The target is the ribonuclease P protein component.

Target sequence: MDKSCSKIGKELLQYGDASKKINCFFRLKSEFDFVKNNSVKHVSKSMIILFADSEKEHLKIGIICGRKFCNKAVVRNRVRRIIKESFRLLWNNIKPAKLLIIPRRGAECLKTQDIQRELISTLKRMNLWKEEQTL

Starting antibody Fv, with heavy and light chains each numbered sequentially: VH: EVQLQQSGPELVKPGASVKMSCKASGYDFTYDYFHWVKQKPGQGLEWIGYIDEYDGETKYNEKFKGKATLTSDKSSSTAYMELSSLASEDSAVYYCARDEIEIVMHYWGQGTLVTVSA VL: NIMMTQSPSSLAVSAGEKVTMSCKSSQSLFDDDTFIDLLAWYQQKPGQSPKLLIYWASTRASGVPDRFTGSGSGTDFTLTISSVQAEDLAVYYCHQYLDGPTFGGGTKLEIK

In silico complex, binder last:
Amino acid sequence: MDKSCSKIGKELLQYGDASKKINCFFRLKSEFDFVKNNSVKHVSKSMIILFADSEKEHLKIGIICGRKFCNKAVVRNRVRRIIKESFRLLWNNIKPAKLLIIPRRGAECLKTQDIQRELISTLKRMNLWKEEQTL
Amino acid sequence: EVQLQQSGPELVKPGASVKMSCKASGYDFTYDYFHWVKQKPGQGLEWIGYIDEYDGETKYNEKFKGKATLTSDKSSSTAYMELSSLASEDSAVYYCARDEIEIVMHYWGQGTLVTVSA
Amino acid sequence: NIMMTQSPSSLAVSAGEKVTMSCKSSQSLFDDDTFIDLLAWYQQKPGQSPKLLIYWASTRASGVPDRFTGSGSGTDFTLTISSVQAEDLAVYYCHQYLDGPTFGGGTKLEIK
């Protein structure tokens, strides 16, 4: 049961093995390491996005929000949450890619919709935005 | 391009204080830490502390508590370090450094030489 | 305080040779939440400010030649220069930024 990909997982379960999960978020060190060492950096006001090509796979993301960003776990968890929610809301508008998201200082003061607007602008510049949405 | 410009060399007497500056330019809407690092001639690098430009919060290496005082002026993107009660062991080059990604000291100033001489 | 120990303190090699230097921390630098090691390597050439070579233990900073490789995880880290060049004459420092950032004592590289 993978709650991080709720908008997408239904389609795959309908046509494939019902036990198969769609994982939208990196869980393994090797997934983080791949993007860290094979990516192009894109910078926006509130976040850094490391992009690696994933032409044959669906969108998958990781978030690097450690103690250097903020010593308070409650702040880090909130920032992770608003970034994850922003991606969930935009999922169907984003081309396949492997992304690492690194929040910058100031992101802790933002809401989901602020991150969402910034993501749309940034993803368009990265040529990762799909103009037509299928729900 | 981020650049850090530090204030010029200082020649001071024992017991005096000195305040040096580090001005950042080339930033666009970022809030990062200013770090300060000491290097005595022919010796290694020693971290002094940082100041968080976002909220002015500081953290010090215990060795430098009471010796160094870190402040910043957000409007001019300038960080300051004051060293008090100077002694000969305080003679060193002092670097400021700043993160690009908030993960590591990516940008370094040219250093400020402090010489404590009677 | 996290103690950083570098070895050797100095070494001399001929141009074209492979160099390996070690950095050990008194505590793990690995962050389970992000899967990164909060360790960096700096190069300081004579008379210059330190220059970032490697961060996250193994990621080369922009403009750093491929001959520089960072490896290791947890408490044991290595900087490798695969074919040393004359301009690599420097002191190399490891640096932890998990808690109360500290530097290792440095490894001085000389070119024979």

All structures and binding effects described here come from computation rather than measurement.

## Variant 1

Problem: Light Asp31 in CDR-L1 grazes target Gly66 and Arg67. Would you expect mutating it to Glu to help engagement?

Solution: Yes, it is predicted to help, and this variant becomes the current lead. Glu31 hydrogen-bonds to the backbone of target Arg67, probably because the longer side chain gives the same charge more reach.

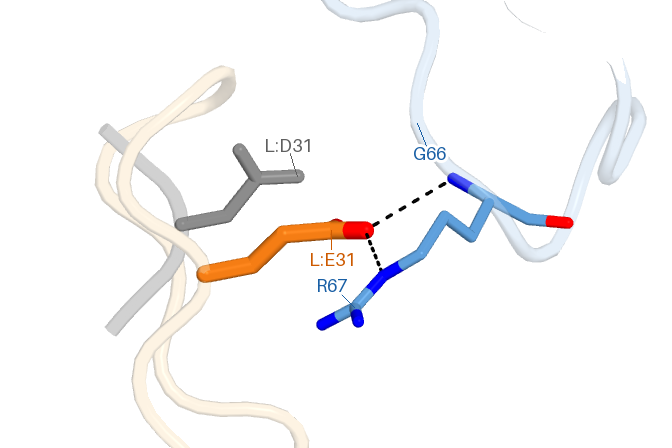
Light Asp31 to Glu beside target Gly66 and Arg67, with the old side chain gray, the new one orange and target residues blue. In every panel, a dashed line is a polar contact in that particular model; some don't hold up in repeat predictions, and the text doesn't count them.

## Variant 2

Problem: Heavy Tyr31 in CDR-H1 brushes target Arg105, and light Thr59 in CDR-L2 hydrogen-bonds to target Asn37. Is binding impaired by Tyr31 to Trp with Thr59 to Ser?

Solution: Yes, predicted binding is impaired, so the lead stays. Trp31 gains no contact, while Ser59 loses the hydrogen bond, perhaps because threonine's methyl helped orient the hydroxyl. Contacts in CDR-H3 also shift, and either mutation could be responsible.

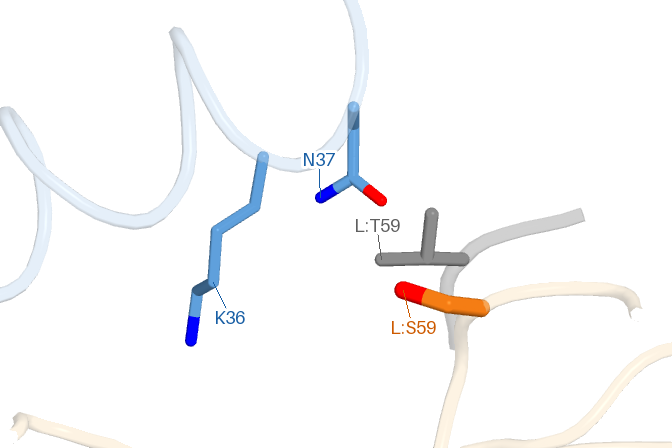
Light Thr59 to Ser beside target Lys36 and Asn37.

## Variant 3

Problem: Heavy Tyr31 skims target Arg105. Light Phe35 in CDR-L1 rests against target Leu28, Lys29 and Phe32, its backbone hydrogen-bonding to target Lys36. Should you prioritize Tyr31 to Phe with Phe35 to Met?

Solution: No, deprioritize it; predicted binding falls. The complex cannot be modelled reliably, so the new contacts are unknown. Flexible methionine may replace a flat ring poorly, though the lost tyrosine hydroxyl could also matter.

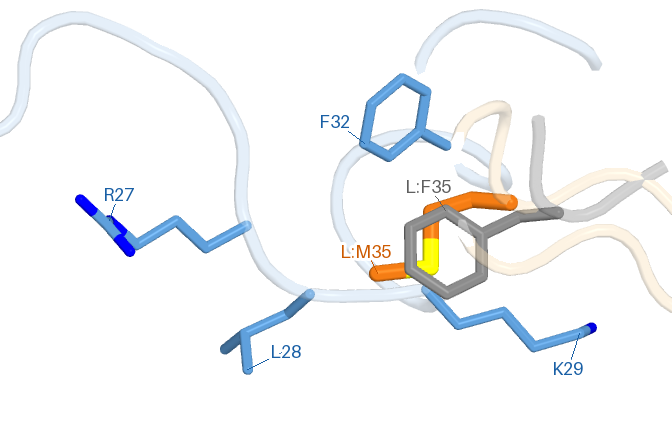
Light Phe35 to Met beside target Leu28, Lys29 and Phe32.

## Variant 4

Problem: Heavy Thr30 in CDR-H1 touches and hydrogen-bonds to target Arg104, while light Leu38 in CDR-L1 makes no lasting contact. Explain what mutating both to Tyr does to binding.

Solution: It enhances predicted binding, and both mutations join the lead. Tyr30 lies against target Ser44, Lys45 and Arg104. Tyr38 meets target Lys68, which also gains a hydrogen bond from the light Tyr97 backbone. The larger rings plausibly cover more surface, outweighing a lost contact between light Trp56 and target Ile64.

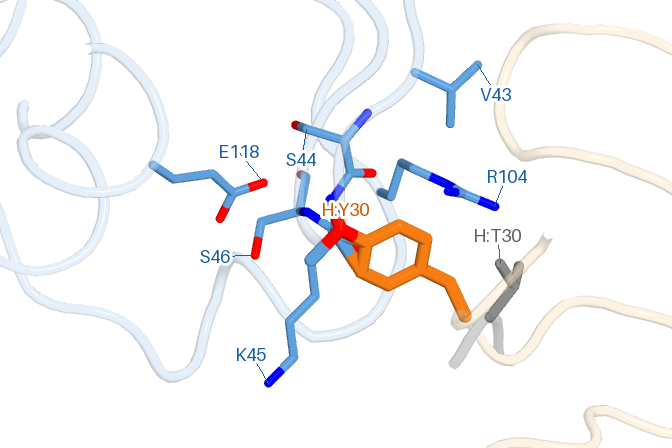
Heavy Thr30 to Tyr beside target Val43, Ser44, Lys45 and Arg104.

## Variant 5

Problem: Heavy Asp55 in CDR-H2 forms a salt bridge with target Arg105, and light Phe35 contacts target Lys29, Phe32 and Lys36. Characterise the effect of Asp55 to Tyr with Phe35 to Glu.

Solution: Unfavourable: computed binding suffers, and neither is kept. Tyr55 trades the salt bridge for contacts with target Met1 and Glu108, while Glu35 only grazes the two lysines. Losing the charge pair, the ring's packing or both could explain this.

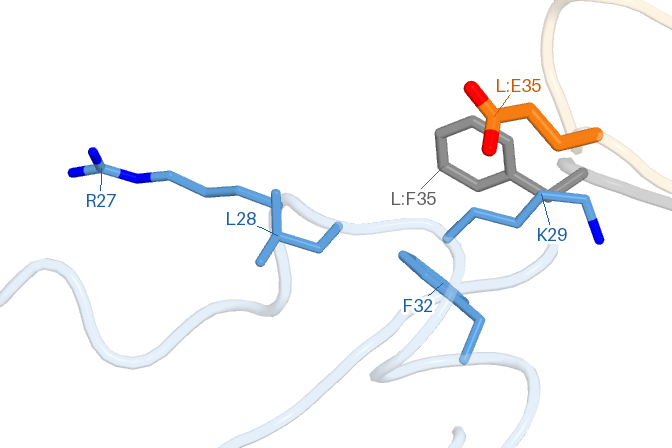
Light Phe35 to Glu beside target Leu28, Lys29 and Phe32.

## Variant 6

Problem: Heavy Asp32 in CDR-H1 forms a salt bridge with target Arg104, and light Phe35 sits against target Lys29 and Phe32. Does Asp32 to Ala with Phe35 to Gln give stronger binding than the current lead?

Solution: No, predicted binding weakens greatly, and no dependable structure emerges. Removing a charge pair and an aromatic contact together is the likely cause, but their shares cannot be separated.

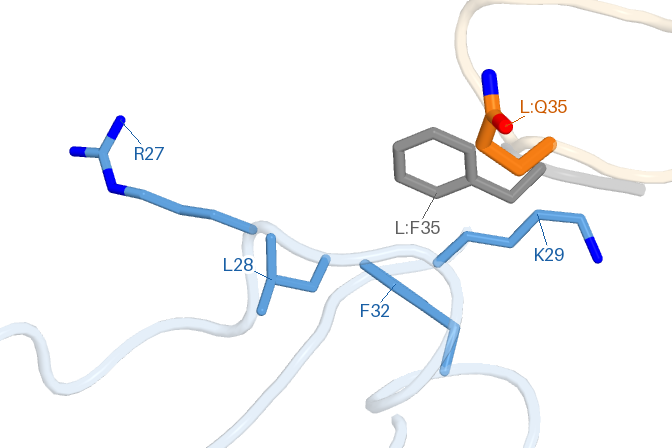
Light Phe35 to Gln beside target Leu28, Lys29 and Phe32.

## Variant 7

Problem: Heavy Tyr33 in CDR-H1 hydrogen-bonds to target Arg105. Would you expect Tyr33 to Glu to help engagement?

Solution: No, modelled engagement seems unaffected, so the lead stays. Glu33 forms salt bridges with target Lys68 and Arg105, and light Glu31 gains one with target Arg67, but light Tyr97 loses its backbone hydrogen bond. That loss and the cost of stripping water from charges may cancel the gains.

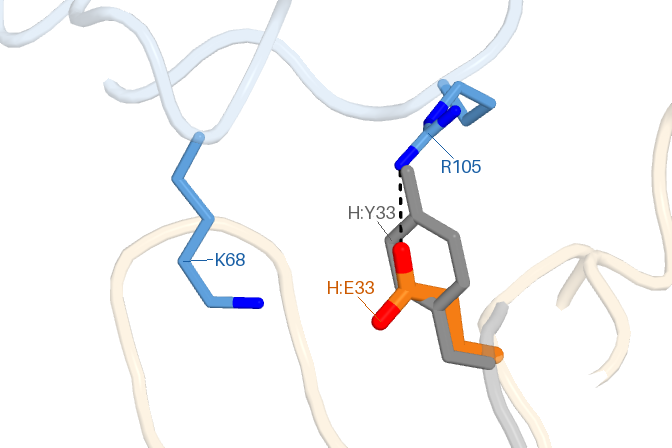
Heavy Tyr33 to Glu beside target Lys68 and Arg105.

## Variant 8

Problem: Heavy Asp28 in CDR-H1 has no stable contact, and heavy Ile103 in CDR-H3 brushes target Lys41 and Ile48. Is binding impaired by Asp28 to Glu with Ile103 to Tyr?

Solution: No, predicted binding is preserved, though neither is adopted. Glu28 remains unengaged, and Tyr103 leans on target Lys68. Another ring may add little at a lysine that light Tyr38 already contacts.

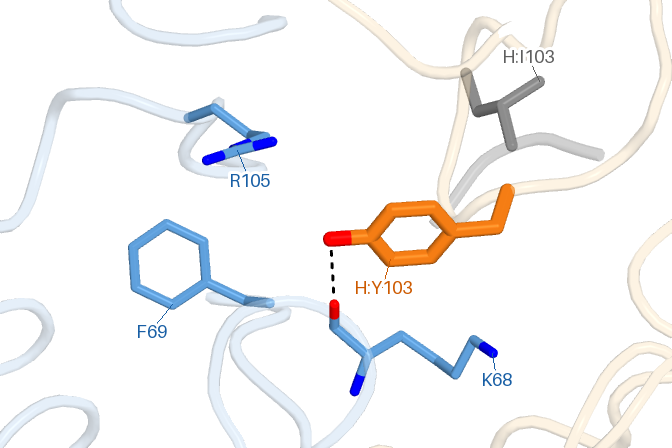
Heavy Ile103 to Tyr beside target Lys68, Phe69 and Arg105, with the old binder overlaid on the new pose.

## Variant 9

Problem: Light Asp33 in CDR-L1 lightly touches target Arg76. Should you prioritize Asp33 to Tyr?

Solution: No, deprioritize it; computed binding falls. Tyr33 makes only a glancing contact with target Arg80. An acid near these arginines may supply attraction even without a steady salt bridge, which a neutral ring would forfeit.

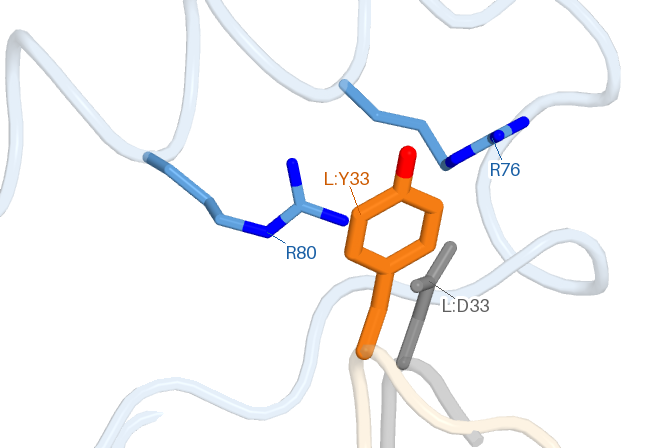
Light Asp33 to Tyr beside target Arg76 and Arg80.

## Variant 10

Problem: Heavy Asp28 has no consistent partner on the target. Explain what Asp28 to Gln does to binding.

Solution: It leaves predicted binding essentially unchanged, and the lead stays. Gln28 finds no partner either, suggesting that this position lies outside the working interface and its charge matters little.

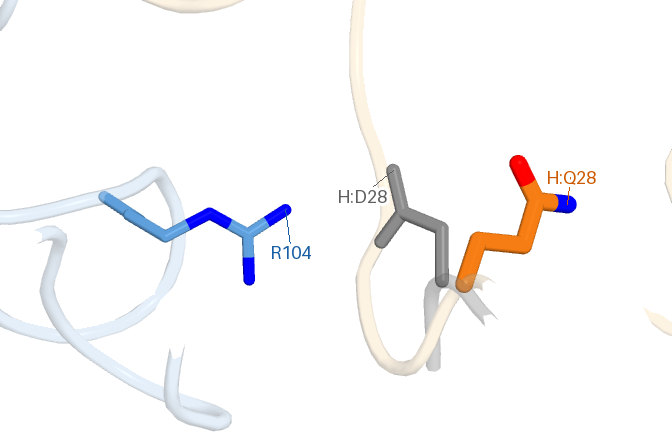
Heavy Asp28 to Gln, shown with target Arg104.

## Variant 11

Problem: Light Asp33 grazes target Arg76, and the backbone of light Tyr97 in CDR-L3 hydrogen-bonds to target Lys68. Characterise the effect of Asp33 to Phe with Tyr97 to Gly.

Solution: Unfavourable: modelled binding suffers, and neither is kept. Phe33 settles against target Gly66 and Arg76, and Gly97 retains the backbone bond, so contacts do not explain the decline. Losing the acid again, or loosening CDR-L3 with glycine, might.

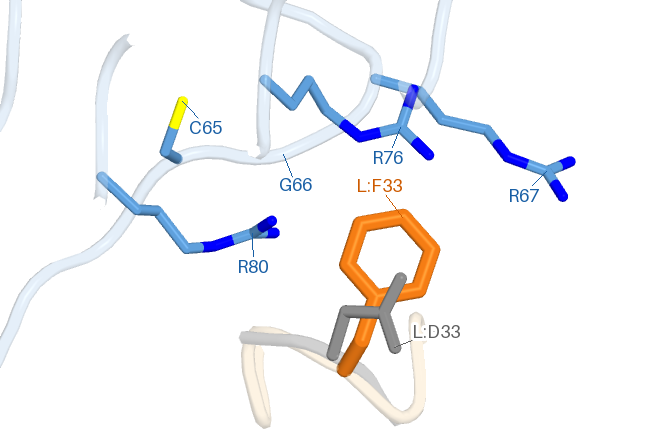
Light Asp33 to Phe beside target Gly66, Arg76 and Arg80.

## Variant 12

Problem: Heavy Tyr54 in CDR-H2 rests on target Arg105 and Gly106, while light Ser58 in CDR-L2 skims target Asn37. Does Tyr54 to Pro with Ser58 to Asp give stronger binding than the current lead?

Solution: No, predicted binding weakens. Pro54 loses touch with the target, and Asp58 adds no contact. Light Phe35 also loses its backbone hydrogen bond, although light Glu31 gains a salt bridge with target Arg67. The missing ring or proline's constraint on the loop may contribute.

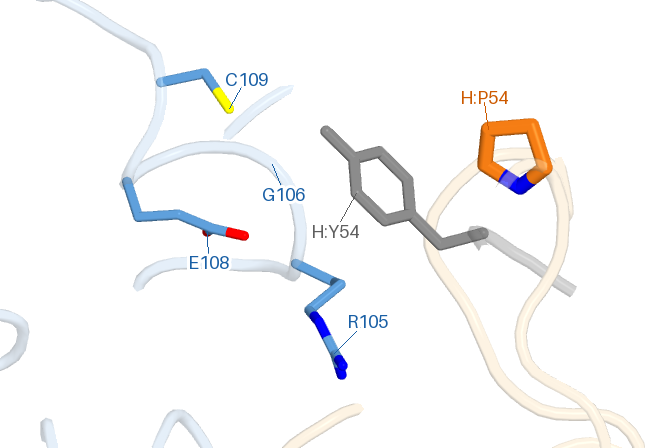
Heavy Tyr54 to Pro beside target Arg105 and Gly106.

## Variant 13

Problem: Heavy Tyr30 lies against target Ser44, Lys45 and Arg104, and light Phe35 against target Lys29 and Phe32. Would you expect Tyr30 to Leu with Phe35 to Ala to help engagement?

Solution: No, it is expected to hinder engagement severely. The modelled arrangement is too uncertain to read contacts from, but removing a ring from each chain plausibly weakens two separate footholds at once.

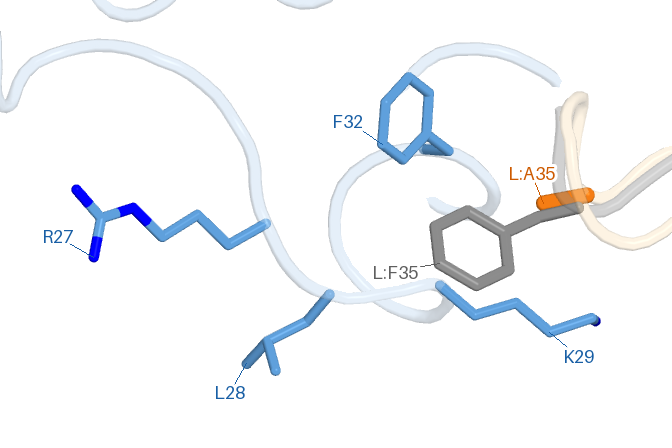
Light Phe35 to Ala beside target Leu28, Lys29 and Phe32.

## Variant 14

Problem: Heavy Glu57 in CDR-H2 makes no lasting contact, and heavy Ile103 brushes target Lys41 and Ile48. Is binding impaired by Glu57 to Ala with Ile103 to Gly?

Solution: Not at all; predicted binding is enhanced, and both join the lead. Neither new residue holds the target, but heavy Ile101 now meets target Ile48 and light Phe35 reaches target Leu28, while heavy Tyr54 leaves target Gly106. The benefit seems indirect, perhaps from glycine letting CDR-H3 settle differently, though Ala57 could contribute.

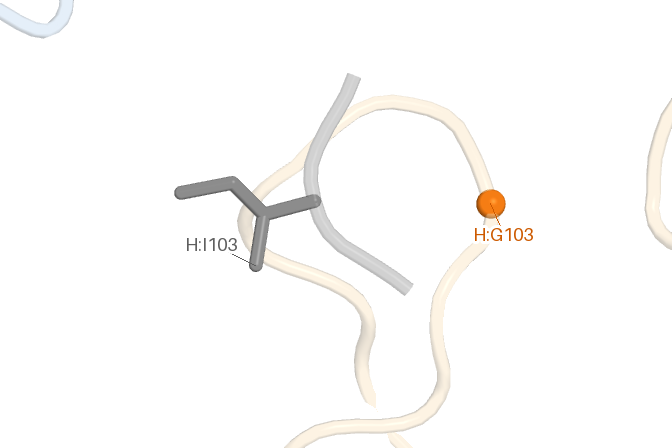
Heavy Ile103 to Gly, with the old binder overlaid on the new pose and no target residue near enough to draw.

## Variant 15

Problem: Heavy Tyr33 now just grazes target Arg105, and light Tyr38 leans on target Lys68. Should you prioritize Tyr33 to Leu with Tyr38 to Pro?

Solution: No, deprioritize it; predicted binding falls sharply. Neither replacement engages the target. Light Phe30 loses target Lys29, and light Glu31 loses its bond to the target Arg67 backbone. Proline may distort CDR-L1, and new salt bridges from light Glu31 and Asp33 apparently cannot compensate.

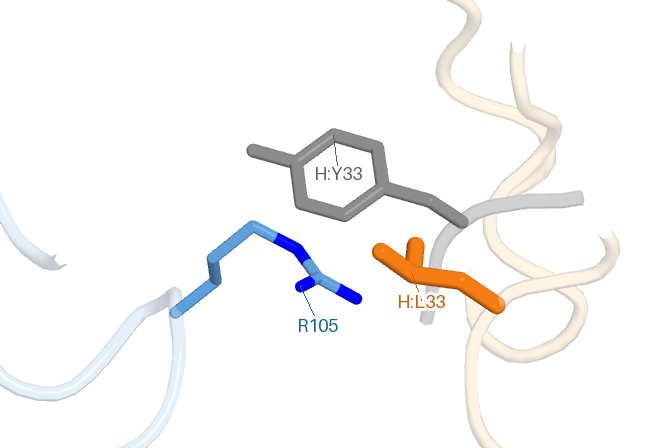
Heavy Tyr33 to Leu, shown with target Arg105.

## Variant 16

Problem: Heavy Tyr33 skims target Arg105, and light Thr34 in CDR-L1 sits against target Ile64. Explain what Tyr33 to Glu with Thr34 to Val does to binding.

Solution: It enhances computed binding, and both join the lead. Val34 contacts target Ile64, Cys65 and Gly66, and light Glu31 settles against target Gly66 and Arg67. Heavy Glu33 has no stable contact here and was neutral alone in an earlier lead. Valine is therefore the likelier contributor, as swapping a hydroxyl for a methyl should suit this nonpolar patch.

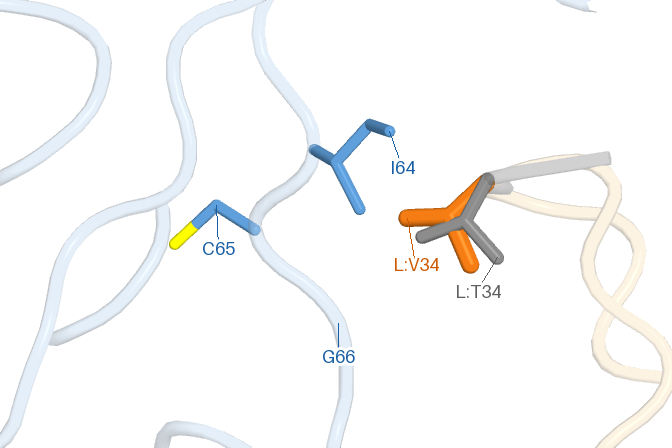
Light Thr34 to Val beside target Ile64, Cys65 and Gly66.

## Variant 17

Problem: Heavy Glu100 in CDR-H3 touches target Val43, forms a salt bridge with target Lys41 and hydrogen-bonds through its backbone to target Arg104. Light Phe35 contacts target Lys29, Phe32 and Lys36. Characterise the effect of Glu100 to Val with Phe35 to Lys.

Solution: Strongly unfavourable: predicted binding suffers greatly, and neither is kept. Val100 touches target Val43 and Ile48 but loses both polar interactions. Lys35 keeps its backbone bond yet loses target Phe32. Both mutations also make the binder more positive, which probably suits this basic surface poorly.

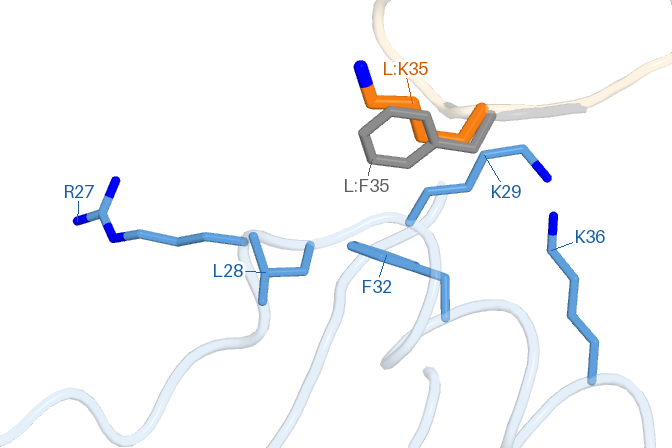
Light Phe35 to Lys beside target Lys29, Phe32 and Lys36.

## What the target wants

Variant 16 is the best design overall, with far better predicted binding than the start. It carries heavy Thr30 to Tyr, Tyr33 to Glu, Glu57 to Ala and Ile103 to Gly, plus light Asp31 to Glu, Thr34 to Val and Leu38 to Tyr.

Final sequence: VH: EVQLQQSGPELVKPGASVKMSCKASGYDFYYDEFHWVKQKPGQGLEWIGYIDEYDGATKYNEKFKGKATLTSDKSSSTAYMELSSLASEDSAVYYCARDEIEGVMHYWGQGTLVTVSA VL: NIMMTQSPSSLAVSAGEKVTMSCKSSQSLFEDDVFIDYLAWYQQKPGQSPKLLIYWASTRASGVPDRFTGSGSGTDFTLTISSVQAEDLAVYYCHQYLDGPTFGGGTKLEIK

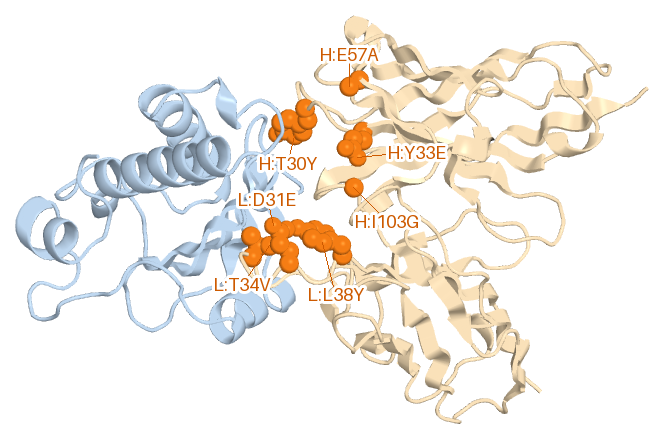
The whole final complex, with the target pale blue, the binder pale orange and side chains that differ from the start as orange spheres.

The predictions favour well-placed acids against this lysine- and arginine-rich surface. Heavy Asp32 pairs with target Arg104, heavy Asp52 and Asp55 with target Arg105, and heavy Glu100 with target Lys41. Light position 31 prefers Glu, which reaches the target backbone, and light position 33 fares better with Asp than with a ring.

They also favour aromatic side chains at heavy Tyr30 and Tyr54 and light Phe30, Phe35, Tyr38 and Trp56, each resting against a target lysine or arginine. Light Val34, Ile36 and Trp56 supply nonpolar contact around target Ile64, and light Thr59 hydrogen-bonds to target Asn37. Heavy position 28 is tolerant, and heavy position 103 needs no bulk.

The predictions argue against removing paired acids, putting proline in place of contacting rings, and replacing light Phe35. Every variant lacking that phenylalanine fares worse, although each also carries a second mutation. An extra salt bridge or ring contact does not by itself ensure better predicted binding, so weigh what each mutation gives up as well as what it adds.